The target is a bacterial DUF5615 domain-containing protein.

Target sequence: MRFKIDENLPVEVLELLRGRGHDVLTVMDQRLGGAADSAVASACRTEQRTLVTLDLDFADIRAYPPTEYAGIVVLRLTRQDKRHVLEVIERVAALLARRSPDRSLWIVEDGRVRVRE

Starting nanobody, numbered sequentially along the chain: DVQLVESGGGLVNPGGSLRLSCAASGRTESIAATGWFRQAPGKEREFVVAIYEDITLEDAVSLEGRFTISRDNAKNTVYLQINSLRPEDTAVYYCASILRNSRFYFNRVEDYDYWGQGTLVTVSS

Structure prediction before any mutation:
């Protein structure tokens, strides 16, 4: 799968996803660091990459309609330390091997995934 | 082959709670996910909740957190806890399973390989 991860996620998320054979870019790799949310969203749309982010603004379906994207994965976790984020991403990556997030909003919580299409 | 048998349905008062069971037998090691659906009279079968390993899978627009899925691997049984029951929850509730090695949308009837025969939940007025 092809991902774009935001700058607020630990770099180890990139390594985890690439280790599973995915094509992963960060916002920083493409000089989008500090860019407005709309610019990040536009890049994901153009490049057909699934966005993985801690930014809850991307869960607003009126601003970011899921049908326009190759997937939006928003992490809404009770803890955001590196170890916890990596544990959650590892479990989500196993699920993504079974179901594409294309045209969907995934809200990932500690033990739960909520999907909006 | 997998067999699924639901139990625990019945008549309940509004505001009450009920726990449904889905007992699996046969080649249970081939199950990747178990889900609950319901079908009210005159309506299409609709997704309630599913479980994949220890991850609860929900539709983001559904059911207000009144439905909780859990699993007991020792008994090959998946449970649906229904709280704060309302008359509109009256339906036949079905459990279903998705086999390993398939891509799936966990909230679609077409993606489930095996189905139970259903258990009726009636919420009185």

All structures and outcomes here come from computation, and none has been tested at the bench.

The first design carries Ile98→Trp in the binder's CDR3, and its predicted binding strength seems level with that of the starting nanobody, our initial template. Isoleucine only grazes the target's Arg98, near the end of a helix, whereas the larger indole lies against it. Binder Leu57 also reaches target Val113, but Ser102 loses its hydrogen bond to that arginine and Phe104 its side-on contact with it. The gains and losses may simply cancel, and the template stays as it is.

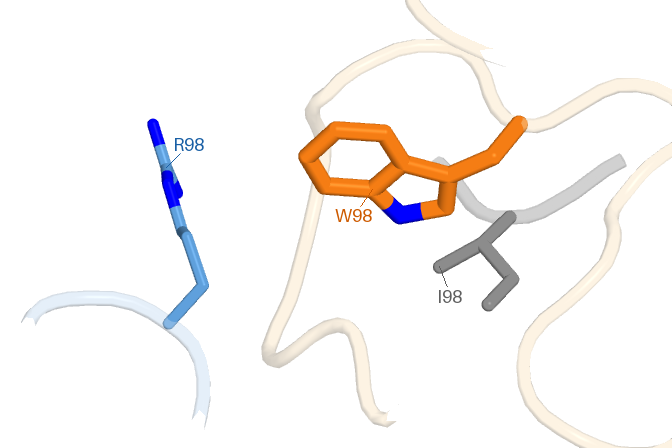
Ile98→Trp beside target Arg98, with the old side chain in gray, the new one in orange and the target in blue. In every panel, a dashed line is a polar contact in that particular model; some don't hold up in repeat predictions, and the text doesn't count them.

The design combining Asp54→Pro in CDR2 with Ser102→Thr in CDR3 shows far poorer predicted binding. In the template, Asp54 brushes target Gly111 and Ser102 makes a backbone hydrogen bond with target Arg98. The variant cannot be placed reliably on the target, so there are no new contacts to read. Proline could distort CDR2, or threonine's extra methyl could crowd CDR3, but we cannot tell which mutation matters.

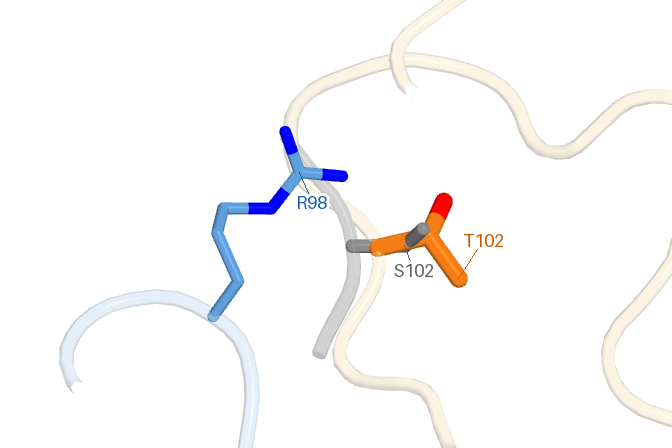
Ser102→Thr near target Arg98, with the variant laid onto the template's pose.

Applied together, Phe104→Tyr and Tyr105→Asn in CDR3 are predicted to be detrimental to binding. Tyr104 keeps both the main-chain hydrogen bond and the side-chain contact with target Arg98, while Asn105 hardly reaches target Arg99, against which the tyrosine rested. Binder Phe106 shifts from target Val115 to Leu95, and Ser102 loses its hydrogen bond, although Glu58 gains contact with target Arg114. The loop seems to settle less well, and the pair is dropped.

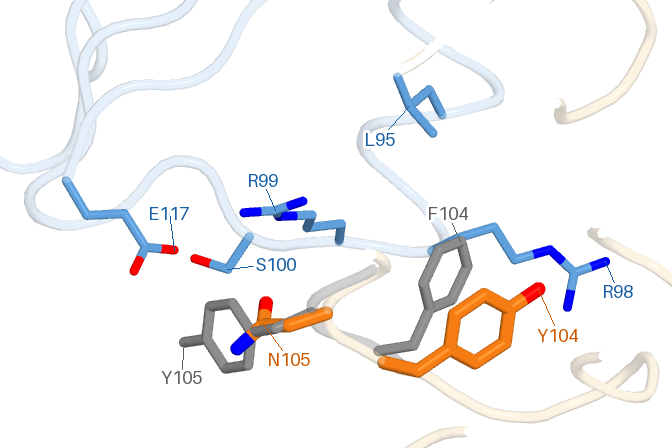
Phe104→Tyr and Tyr105→Asn, with target Leu95, Arg98 and Arg99 among the residues drawn.

If Ile55→Ser and Glu58→Tyr are made in CDR2, binding is expected to fall steeply. In the template, Ile55 sits between the target's helix and a strand, touching Arg91, Arg112 and Val113. Glu58 forms salt bridges with target Arg112 and Arg114, and its main chain hydrogen-bonds to Val113 and Val115 as a neighboring β-strand would. The variant has no dependable binding geometry, plausibly because it gives up both a greasy side chain and a negative charge facing two arginines.

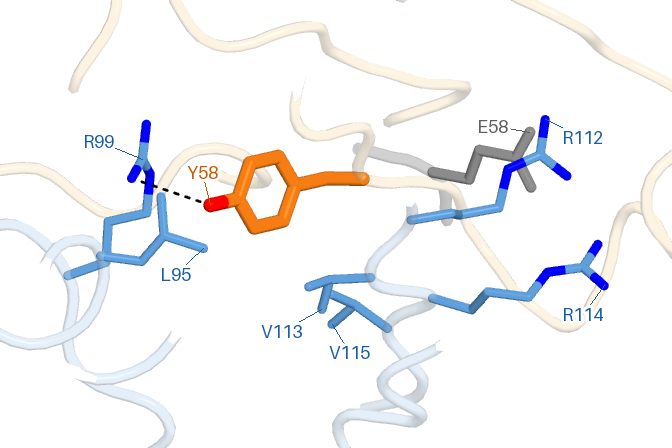
Glu58→Tyr beside the target strand from Arg112 to Val115.

With Glu58→Thr and Phe104→Met, predicted binding strength seems far lower than for the template. Both positions keep their main-chain hydrogen bonds, but neutral Thr58 forms neither salt bridge and no longer lies along target Arg112, and Met104 loses the contact the ring made with target Arg98. Backbone pairing alone appears insufficient, though the cost cannot be divided between the two side chains.

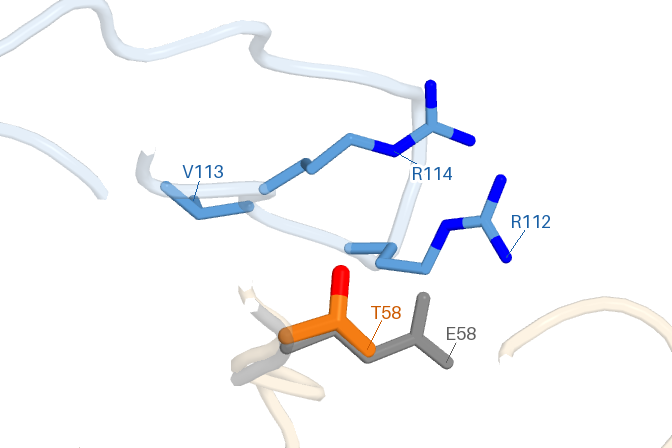
Glu58→Thr opposite target Arg112, Val113 and Arg114.

The design with Ala32→Pro in CDR1 and Tyr52→Phe in CDR2 shows better predicted binding. Proline, like alanine, is only in marginal contact with target Arg98. Phe52 keeps the tyrosine's contacts with target Leu95 and Arg98 and adds Ala94, while Glu58 draws closer to target Arg114. Removing the hydroxyl may suit this largely nonpolar face of the helix, and proline may stiffen CDR1. Neither is tested alone, and both go into the new template.

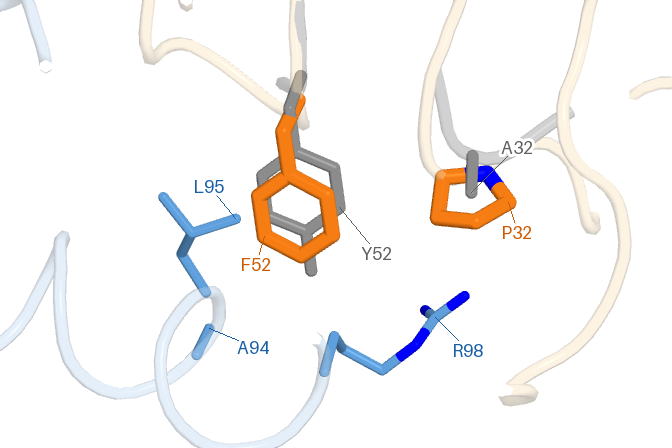
Tyr52→Phe and Ala32→Pro near target Ala94, Leu95 and Arg98.

Applied to this template, Tyr105→Asn on its own is predicted to be beneficial. Where the ring simply leaned on target Arg99, in the loop after the helix, the small amide now hydrogen-bonds to it. That specific polar interaction probably explains the gain, which comes despite binder Val61 losing touch with target Arg116. The earlier setback with Asn105 may therefore reflect its partner, Phe104→Tyr, or the different template. Asn105 is carried forward.

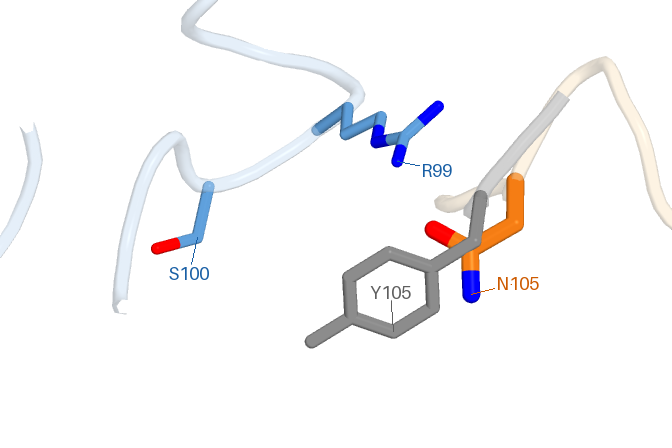
Tyr105→Asn beside target Arg99 and Ser100.

If Phe52→Val and Thr56→Val are introduced into CDR2, binding is expected to go down. Val56 behaves like threonine, pairing its backbone with target Gly111 and Val113 and resting against Arg112. Val52, however, loses target Ala94 and scarcely reaches Leu95 and Arg98. Binder Ala60 lets go of the target strand and Phe104 loosens from Arg98, and new contacts, including a salt bridge from binder Glu53 to Arg98, do not compensate. The missing ring is the likelier cause, and the template is unchanged.

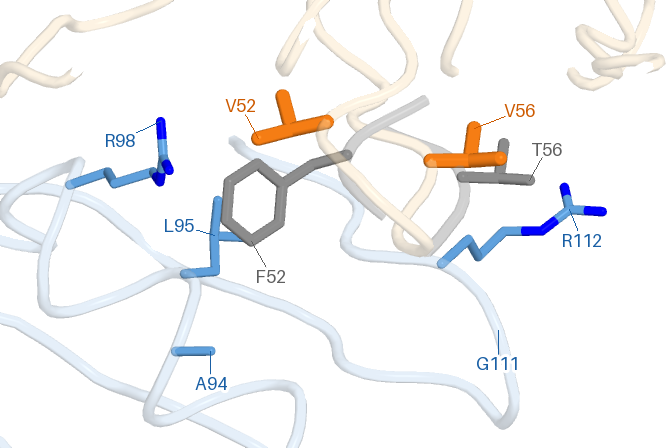
Thr56→Val and Phe52→Val with target Ala94, Leu95, Arg98, Gly111 and Arg112.

Predicted binding strength for the Ile55→His and Glu58→Asp design seems far below the template's. His55 touches target Arg91 and Gly111 but loses Arg112 and Val113. Asp58 retains both salt bridges and the main-chain bonds, yet no longer runs alongside Arg112, and binder Ala60 loses its backbone bond to target Val115. Keeping the charge is not enough here: the shorter acid may pull the strands out of line, the polar imidazole may fit poorly, or both.

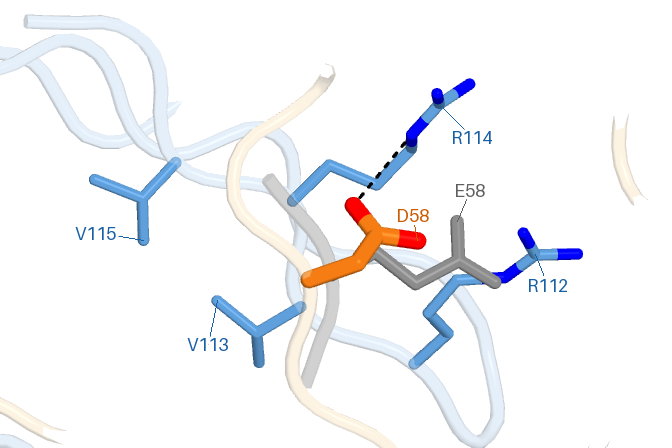
Glu58→Asp against target Arg112, Val113, Arg114 and Val115.

The design with Pro32→Tyr and Ser102→Tyr shows poorer predicted binding. In the current template, Pro32 sits against target Arg98 and Ser102 hydrogen-bonds to it, whereas each tyrosine makes only glancing contact. Aromatic rings can stack well on arginine, but these two apparently are not positioned to do so, and the smaller residues stay.

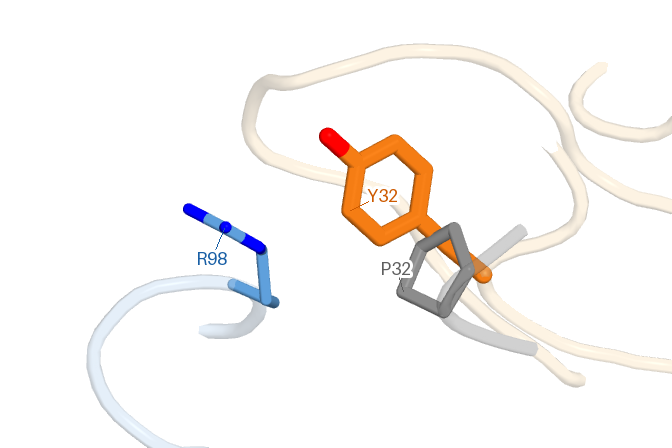
Pro32→Tyr near target Arg98.

Applied alone, Phe106→Leu in CDR3 is predicted to be severely detrimental. The phenyl ring spans target Arg99 and Val115, linking the loop to the strand, while leucine only skims Leu95 and Arg99. The effects spread: binder Leu57 moves from target Leu95 to Val115, and Ala60 loses its hold on Val115 and Arg116, although Leu63 picks up Arg114. This single mutation suggests that the site needs the ring's size and shape as well as its hydrophobicity. Phe106 is retained.

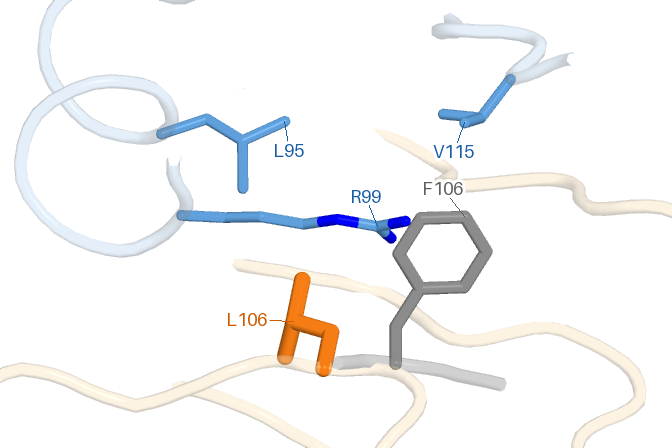
Phe106→Leu among target Leu95, Arg99 and Val115.

If Leu57→Ile and Ser102→Arg are combined, binding is expected to drop. Ile57 still meets target Leu95, but Arg102 gives up serine's hydrogen bond and hardly contacts target Arg98, a residue of like charge. Binder Ala60 and Val61 gain contacts along the strand, while Phe106 comes away from target Val115. Either charge repulsion or the altered branching at position 57 could be responsible, and neither mutation is kept.

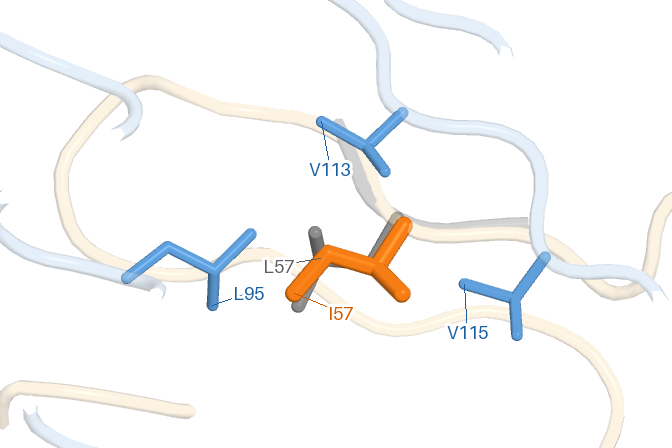
Leu57→Ile near target Leu95, Val113 and Val115.

For Arg103→Tyr in CDR3, predicted binding strength seems about the same as for the template. The binder's arginine touches only target Arg98, while tyrosine extends to Ala97 and Arg99 as well. One might expect a gain from the broader contact and the removal of a positive charge, and the contacts do not explain its absence. The template keeps Arg103.

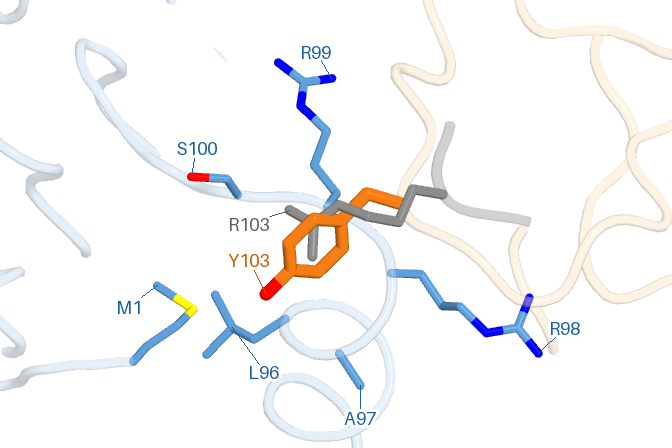
Arg103→Tyr beside target Ala97, Arg98 and Arg99.

The design carrying Ala33→Val in CDR1 and Ile55→Leu in CDR2 shows better predicted binding. Neither residue at position 33 makes lasting contact with the target. Leu55 keeps target Arg91 and Val113 and trades Arg112 for Leu95 and Gly111, and binder Phe104 now reaches Leu95 too. Leucine probably fills the space between helix and strand more snugly, though Val33 could help indirectly by supporting the loops. Both mutations join the template.

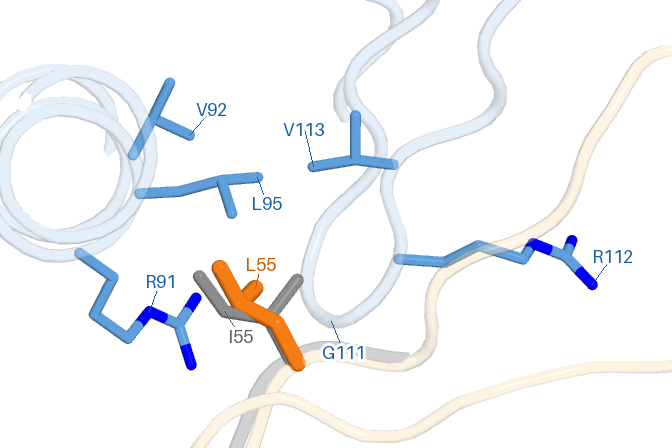
Ile55→Leu between target Arg91 and Leu95 on one side and Gly111 to Val113 on the other.

Applied together, Arg103→Phe and Phe104→Ser are predicted to be detrimental to binding. Phe103 takes over the main-chain bond to target Arg98 and lies against Arg98 and Arg99. Ser104 makes a backbone hydrogen bond with Arg99 but abandons the old ring's contacts with Leu95 and Arg98. Binder Leu57 also loses Leu95, while Asn105 gains a hydrogen bond to target Glu117. Moving the ring back one position seems to leave Leu95 less well covered, and the pair is not kept.

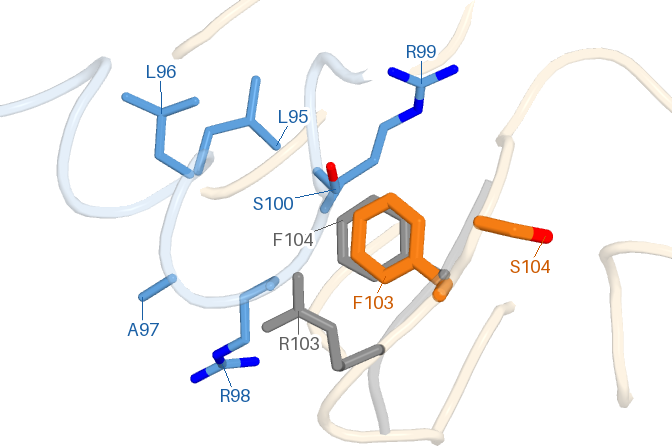
Arg103→Phe and Phe104→Ser beside the target segment from Leu95 to Ser100.

The best design overall therefore carries Ala32→Pro, Ala33→Val, Tyr52→Phe, Ile55→Leu and Tyr105→Asn. It is predicted to bind far better than the starting nanobody, with a confidently modelled interface.

Its sequence is: DVQLVESGGGLVNPGGSLRLSCAASGRTESIPVTGWFRQAPGKEREFVVAIFEDLTLEDAVSLEGRFTISRDNAKNTVYLQINSLRPEDTAVYYCASILRNSRFNFNRVEDYDYWGQGTLVTVSS

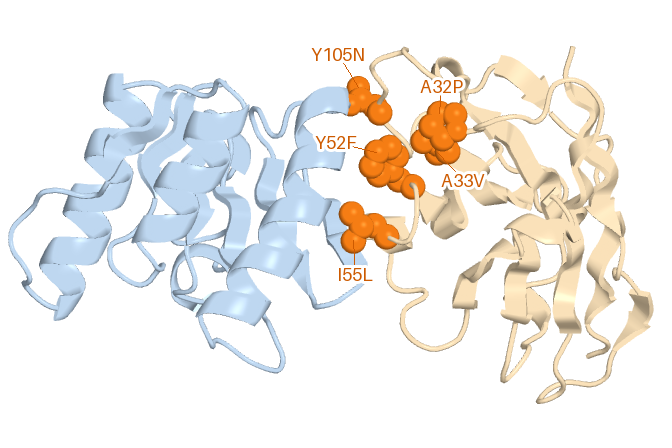
The final complex, with the target in pale blue, the binder in pale orange and the side chains that differ from the start as orange spheres.

For this target, the predictions favor a binder that pairs with the strand while covering the neighboring helix. Binder Thr56, Glu58 and framework Ala60 supply the backbone bonds from target Gly111 to Val115, with glutamate the preferred partner for Arg112 and Arg114. Around target Leu95, the favored side chains are nonpolar: phenylalanine at binder positions 52 and 104, and leucine at 55 and 57. Phe106 bridges target Arg99 and Val115, Asn105 hydrogen-bonds to Arg99, and compact Pro32 and Ser102 sit by Arg98.

The predictions argue against shrinking the rings at 52, 104 or 106, putting polar residues at 55, and replacing Glu58 or Ser102, although of these only the change at 106 is tested alone. Extra aromatic bulk at 98 or 103 is tolerated but brings no predicted benefit.